# Mutations in a nanobody directed at ATPase P

The starting design is a nanobody modelled against ATPase P from Limnochorda pilosa, or possibly one domain of it. All structures and effects described here are computed, and none rests on a binding measurement.

Target sequence: MAEVRIGLGGMSCPSCAPTIERALGEIPGVGTASVNFTVEQATVRFDPERTETQAVVHVVEEMGYTARRARAWLKLGGMSGASCAQTPPRG

Starting nanobody: DVQLVESGGGLVQPGGSLRLSCAASGRSVSLTPFGWFRQAPGKEREFVVAINYEGKTEDAVSLEGRFTISRDNAKNTVYLQINSLRPEDTAVYYCASSLSVLLRNYDDEGEFDYWGQGTLVTVSS

Computed backbone of the complex, before any changes:
Amino acid sequence: MAEVRIGLGGMSCPSCAPTIERALGEIPGVGTASVNFTVEQATVRFDPERTETQAVVHVVEEMGYTARRARAWLKLGGMSGASCAQTPPRG
Amino acid sequence: DVQLVESGGGLVQPGGSLRLSCAASGRSVSLTPFGWFRQAPGKEREFVVAINYEGKTEDAVSLEGRFTISRDNAKNTVYLQINSLRPEDTAVYYCASSLSVLLRNYDDEGEFDYWGQGTLVTVSS
Repeated sequence: MAEVRIGLGGMSCPSCAPTIERALGEIPGVGTASVNFTVEQATVRFDPERTETQAVVHVVEEMGYTARRARAWLKLGGMSGASCAQTPPRG
Repeated sequence: DVQLVESGGGLVQPGGSLRLSCAASGRSVSLTPFGWFRQAPGKEREFVVAINYEGKTEDAVSLEGRFTISRDNAKNTVYLQINSLRPEDTAVYYCASSLSVLLRNYDDEGEFDYWGQGTLVTVSS
């Protein structure tokens, strides 16, 4: 099983969370989907032989929300040191 | 529960066109790959065309681009457009879908878990 976190934009109220959870749970290969309104994030556990992160993004965007891939949203690697790595000492 | 029901088959003349429908229930046609396969009398079932959840398609090269898959998300229906029909296109046509979102080998029957009952297309002279 794999797990991915997707940033969500366009959630205007807490009731969006269960709506998105239900839609993500309908994706074949998704075992669990949890949407947290406060942190604006979906956490999806899925079978990597049957689905992929892009399918989660696809469903979120079809519903009219924006989806940010965990890597880009969290700025992993380059992002976690981003201000250190991308700040003035390098020009 | 996923169910697939094909329709639109019938008798057509060579050179004609026909559109087959595959009505899906229990799952959105936008969430999983769909494929069309066919089986002529006495032959092995063969790949015709498939579409992934992003709309990317691949067809059997031997069919020379005469077969086009499409989908209508609002009607939850997948279509097969067959053009320039030939007598060798006579077959039972099957719609198929997967338990998986992923489609790695478009022409592999093993990628598909749900199958319709088929619709017969007969091309006569």

Numbering is sequential along each chain rather than by an antibody scheme. The binder's CDR3 lies along the target loop from Glu49 to Glu52, while CDR1 touches target Pro28 and CDR2 meets the helix carrying target Ala55 and His58. Each variant is built on the running best and compared with it.

## T32M

Binder Thr32, in CDR1, rests against target Pro28. Predicted affinity for the T32M variant stays about the same. Methionine finds no steady contact, so the threonine's packing appears dispensable. The starting design is retained.

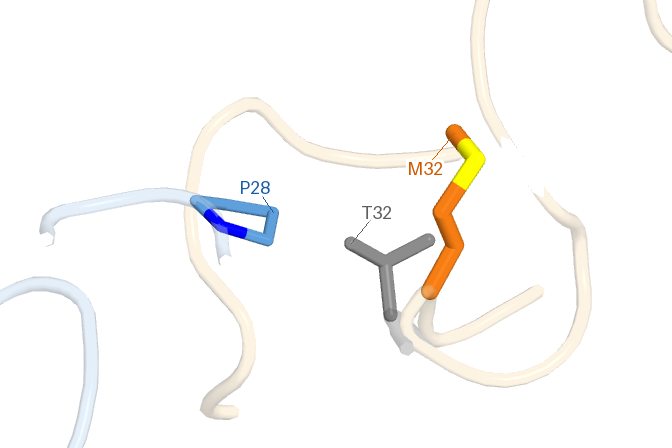
T32M beside target Pro28, with the old side chain gray, the new one orange and target residues blue. Here and below, any dashes link polar atoms that lie close in one sampled model; the text goes by what most predictions agree on, which may be fewer bonds.

## S100I

Binder Ser100, in CDR3, packs against target Arg50 and hydrogen-bonds to its backbone. Predicted binding after S100I is weaker, and the mutation is dropped. The model cannot place the variant reliably. Isoleucine lacks a hydroxyl and may be too bulky so near the target backbone.

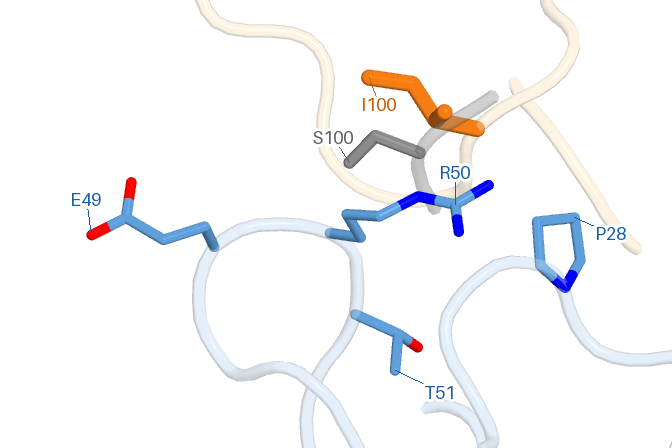
S100I with target Pro28, Glu49, Arg50 and Thr51.

## L102V

Binder Leu102, in CDR3, lies against target Arg50, Thr51 and Glu52 and shares a backbone hydrogen bond with Arg50. With L102V, modelled affinity holds roughly steady. Valine keeps that bond and the Thr51 and Glu52 contacts, which seem sufficient, although its Arg50 packing and the binder's Ser100 hydrogen bond disappear. Leucine stays.

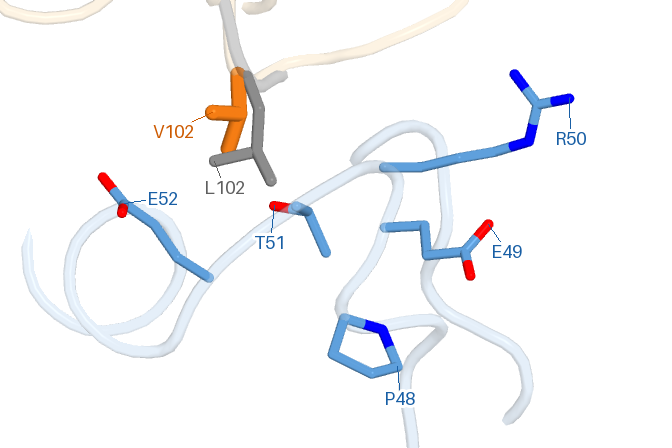
L102V along target Pro48 to Glu52.

## L99F/S100E/R104Y

In the binder's CDR3, Leu99 grazes target Pro28, Gly29 and Arg50, Ser100 bonds to the Arg50 backbone, and Arg104 forms a salt bridge with target Glu49. L99F/S100E/R104Y is expected to lower affinity and is discarded. No dependable pose emerges. Losing the serine or the salt bridge could be responsible, but the effects cannot be separated.

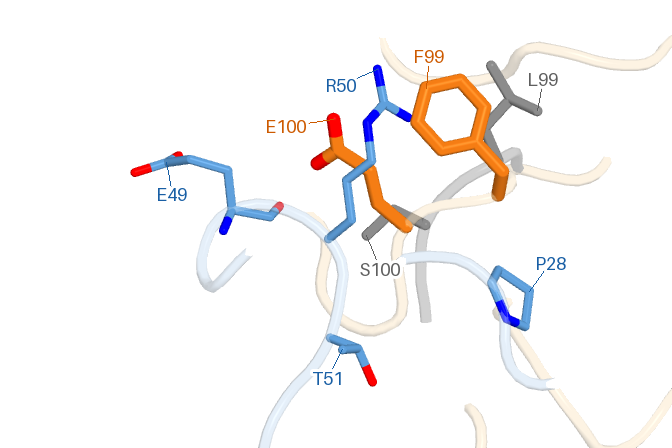
S100E and L99F laid onto the earlier pose, near target Pro28, Glu49, Arg50 and Thr51.

## L99I/V101T

Binder Leu99 is peripheral, whereas Val101 packs against target Pro28, Thr51 and Ala55 and pairs its backbone with Arg50. After L99I/V101T, the binder is predicted to hold the target more tightly, and this becomes the running best. Ile99 remains peripheral. Thr101 gives up Ala55 but adds hydrogen bonds to target Thr51 and the Arg50 backbone. These may help here, though neither mutation is tested alone.

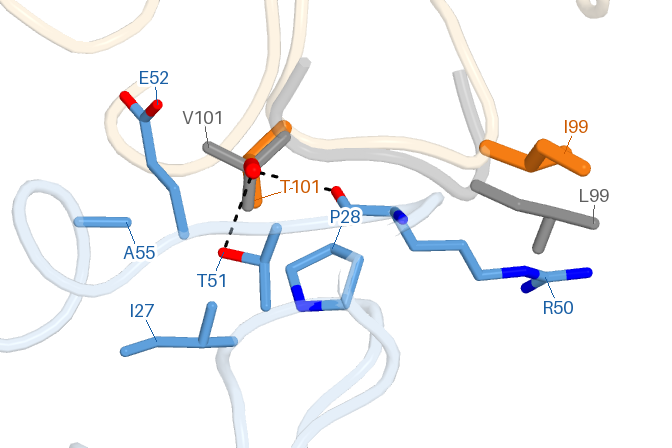
V101T and L99I near target Pro28, Arg50, Thr51 and Ala55.

## S30R/T101V

Binder Ser30, in CDR1, has no stable contact, and Thr101 hydrogen-bonds to target Arg50 and Thr51. The predicted interface of S30R/T101V is about as good as that of the running best, which stands. Arg30 forms a salt bridge with target Glu62, while Val101 lacks the hydroxyl bonds. These changes may cancel, or both may matter little.

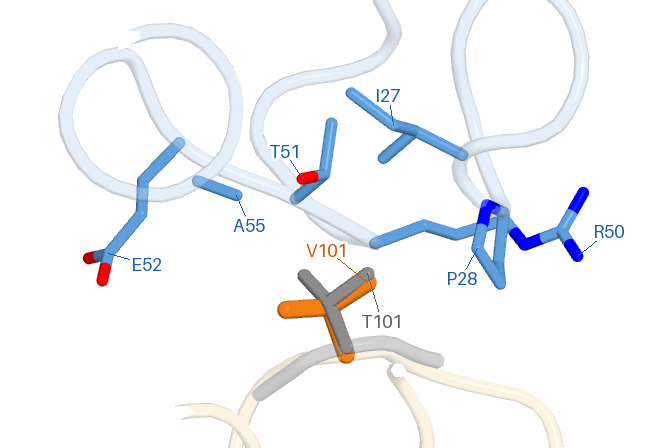
T101V near target Pro28, Arg50, Thr51 and Ala55.

## T32I/S100E

Binder Thr32 touches target Pro28, and Ser100 bonds to the target's Arg50 backbone. Predicted affinity for T32I/S100E falls sharply, and the pair is rejected. The binder's placement becomes uncertain. Since position 32 tolerates methionine, the likelier cause is glutamate, which cannot donate serine's hydrogen bond.

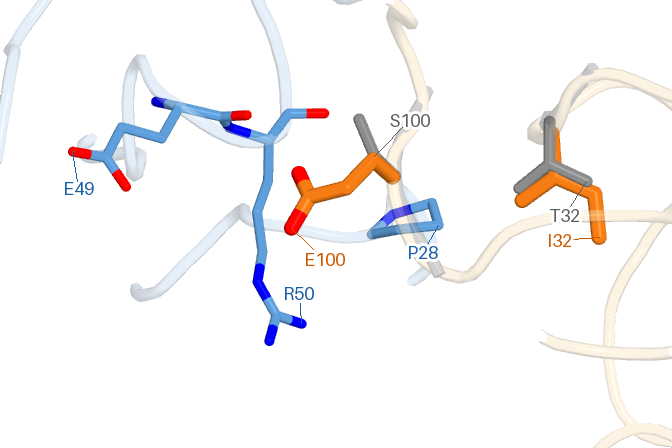
S100E and T32I laid onto the earlier pose, near target Pro28, Glu49 and Arg50.

## S30R

Binder Ser30 makes no lasting contact with the target. Computed binding after S30R is essentially the same, so serine remains. Arginine bridges to target Glu26 and Glu62, but CDR1 loses packing on Pro28 and Glu26, which may offset the gain. The matching result for S30R/T101V suggests that valine and threonine are nearly interchangeable at binder position 101 in this setting.

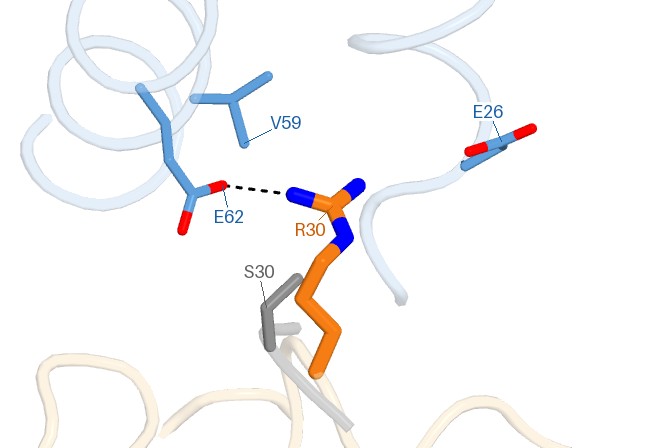
S30R with target Glu26, Val59 and Glu62.

## R27H/S30F/Y53R

Binder Arg27 touches target Pro28, and Ser30 is free. Tyr53, in CDR2, packs against target Glu52, Gln54, Ala55 and His58 and makes several hydrogen bonds there. With R27H/S30F/Y53R, modelled affinity drops steeply, and the variant is set aside. It has no trustworthy pose. Removing the well-connected tyrosine is a plausible but unisolated cause.

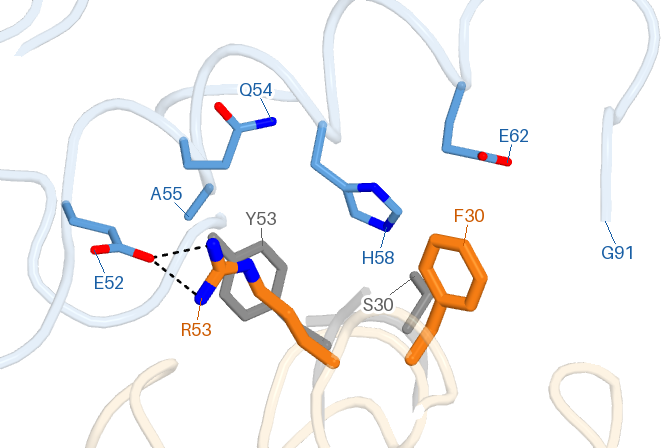
Y53R and S30F with target Glu52, Gln54, Ala55, His58 and Glu62.

## S100A/T101V

The hydroxyls of binder Ser100 and Thr101 both bond to the target's Arg50 backbone. S100A/T101V is expected to lower affinity greatly and is not kept. The model settles on no clear arrangement. Valine is tolerated earlier and alanine adds no bulk, so the missing serine hydroxyl is suspect, perhaps compounded by losing both hydroxyls together.

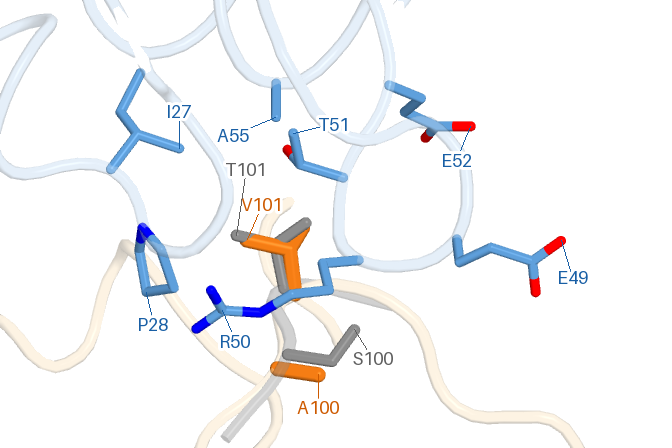
T101V and S100A near target Pro28, Glu49, Arg50 and Thr51.

## S30A/L102Y

Binder Ser30 has no steady partner, while Leu102 lies against target Arg50, Thr51 and Glu52. After S30A/L102Y, the predicted hold is far looser, and the running best stands. With no reliable pose to inspect, one inference is that an aromatic ring fits poorly against this target loop.

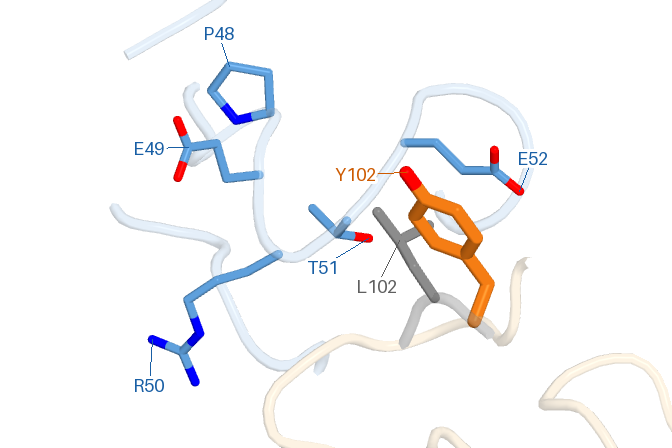
L102Y along target Pro48 to Glu52.

## L31E/Y53R

Binder Leu31, in CDR1, packs against target Glu26 and Ile27, and Tyr53 covers the target's Ala55 and His58. The predicted interface of L31E/Y53R is much poorer, so the pair is dropped. Its docking is unresolved. Glutamate may be repelled by target Glu26, and arginine may be a poor substitute for the tyrosine ring.

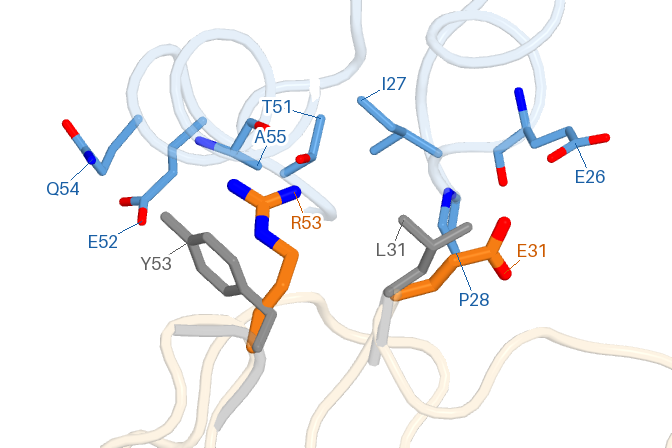
Y53R and L31E laid onto the earlier pose, near target Glu26, Ile27, Glu52 and Ala55.

## Y53W/E54N/L102F

Binder Tyr53 sits on the target helix, Glu54 skims target Gln54 and His58, and Leu102 lines the target's Arg50 loop. Predicted affinity for Y53W/E54N/L102F goes far down, and none is retained. No convincing complex results. Larger rings at binder positions 53 and 102 may each crowd the interface.

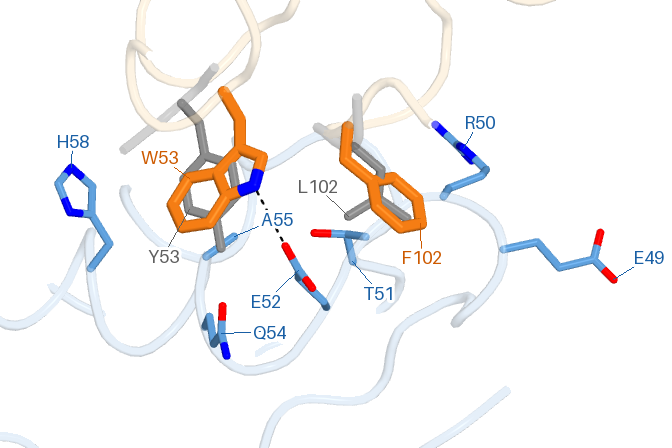
Y53W and L102F with target Arg50, Thr51, Glu52, Ala55 and His58.

## Y53V/T101W

Binder Tyr53 contacts target Ala55 and His58, and Thr101 fits against target Pro28 and Thr51. Modelled binding after Y53V/T101W is much weaker, and the variant is discarded. The pose is uncertain. Valine probably covers less of the helix, while tryptophan may overfill a site suited to small residues.

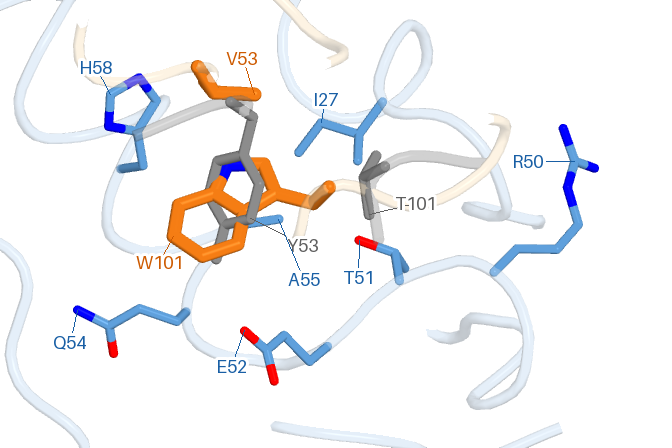
T101W and Y53V with target Ile27, Thr51, Ala55 and His58.

## I99E/L102Y

Binder Ile99 brushes target Pro28 and Arg50, and Leu102 packs along Arg50 to Glu52. With I99E/L102Y, computed affinity falls markedly, leaving the running best unchanged. The model again cannot position a Tyr102 binder, which strengthens suspicion of that ring, although Glu99 may contribute.

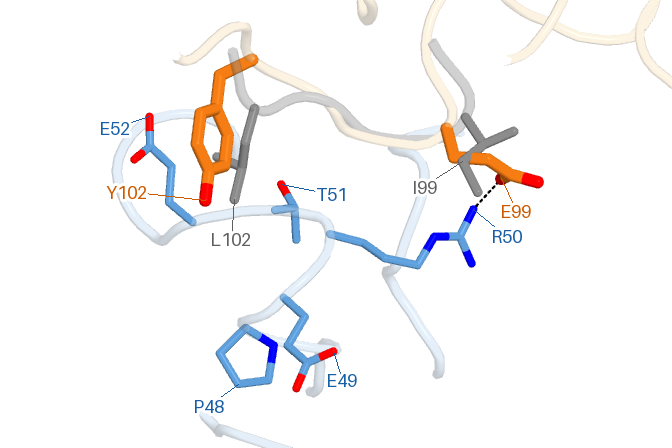
L102Y and I99E beside target Pro48 to Glu52.

## S30R/L31Y

Binder Ser30 is unengaged, and Leu31 rests on target Glu26 and Ile27. S30R/L31Y is expected to raise affinity and becomes the running best. Arg30 forms a salt bridge with Glu26. Tyr31 keeps leucine's contacts, reaches target Val59 and hydrogen-bonds to target Glu62. Meanwhile, binder Arg27 and Thr32 leave Pro28, and Tyr53 loses its bond to Glu52. Because S30R alone is neutral, the gain probably comes from tyrosine spanning the two helices, perhaps with arginine's help.

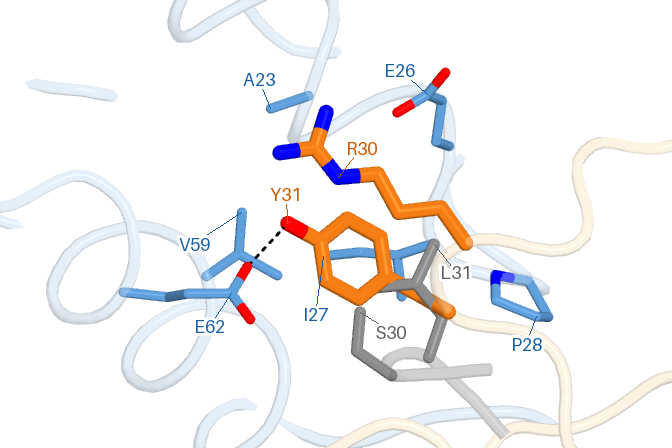
L31Y and S30R with target Glu26, Ile27, Val59 and Glu62.

## T101V

Binder Thr101 packs against target Pro28 and Thr51, with hydroxyl bonds to Thr51 and the Arg50 backbone. After T101V, the binder is predicted to grip more tightly, and the mutation is carried forward. Valine keeps the packing and backbone pairing, while binder Ser100 regains its bond to Arg50 and Leu102 gains packing on Arg50 and Thr51. The loop may seat better with valine now that CDR1 has changed.

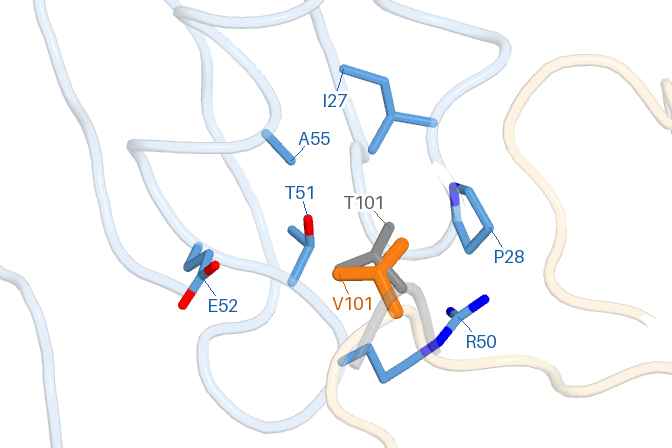
T101V with target Ile27, Pro28, Arg50 and Thr51.

## R27G/L102M/L103I

Binder Arg27 now lies near the like-charged target Arg50, Leu102 packs along target Glu49 to Glu52, and Leu103 has no stable contact. The predicted interface of R27G/L102M/L103I is better, making it the running best. Gly27 and Ile103 make no steady contacts, and Met102 touches only Arg50 and Thr51. Relief of charge repulsion could explain the gain, but no mutation is isolated.

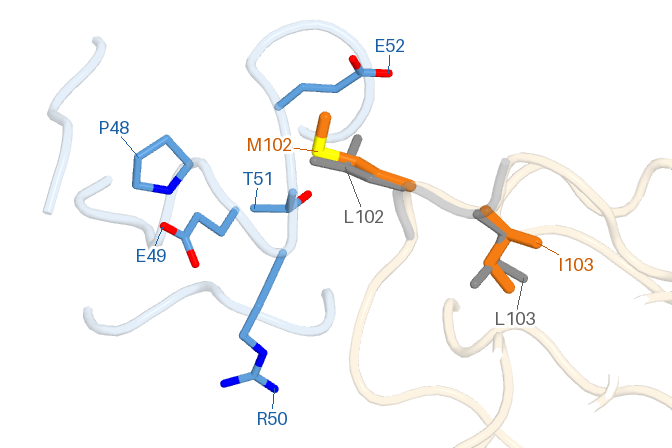
L102M and L103I beside target Pro48 to Glu52.

## S28R/R30Y/Y53K

Binder Ser28 hydrogen-bonds to target Glu26, Arg30 forms a salt bridge with it, and Tyr53 packs against target Ala55 and His58. Predicted affinity for S28R/R30Y/Y53K goes down sharply, and the variant is rejected. No credible pose remains, possibly because the Glu26 contacts and the helix packing are disturbed together.

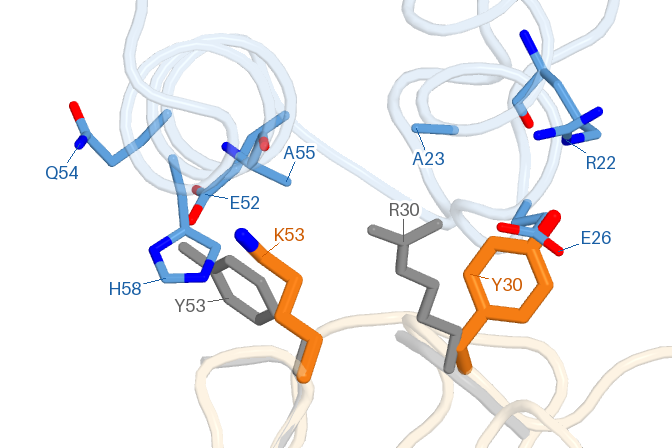
Y53K and R30Y laid onto the earlier pose, near target Glu26, Ala55 and His58.

## The final design

The best design carries R27G/S30R/L31Y/L99I/L102M/L103I, with Val101 restored. Its predicted binding is far better than that of the starting design, and its modelled interface is moderately confident.

Final nanobody: DVQLVESGGGLVQPGGSLRLSCAASGGSVRYTPFGWFRQAPGKEREFVVAINYEGKTEDAVSLEGRFTISRDNAKNTVYLQINSLRPEDTAVYYCASSISVMIRNYDDEGEFDYWGQGTLVTVSS

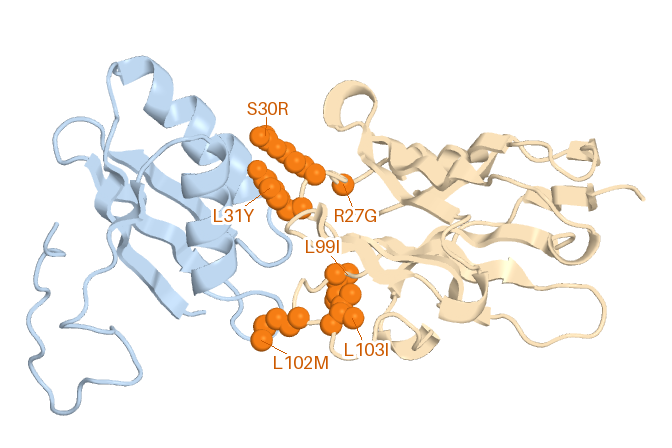
The final complex, with the target pale blue, the binder pale orange and side chains that differ from the start as orange spheres.

## What the target wants from a binder

Along the target's Arg50 loop, the predictions favor backbone pairing, with serine at binder position 100, a small branched residue at 101 (valine in the final setting) and a nonaromatic hydrophobic residue at 102. At the target's Glu26 and Glu62, they favor binder Tyr31, accompanied by Ser28 and Arg30, although the added salt bridges alone bring no gain. Against target Ala55 and His58, they favor keeping binder Tyr53.

The predictions argue against replacing Ser100. On evidence from combined mutations only, they also disfavor replacing Tyr53, large rings at binder positions 101 and 102, an acidic residue at 31 and possibly a positive charge at 27, near target Arg50.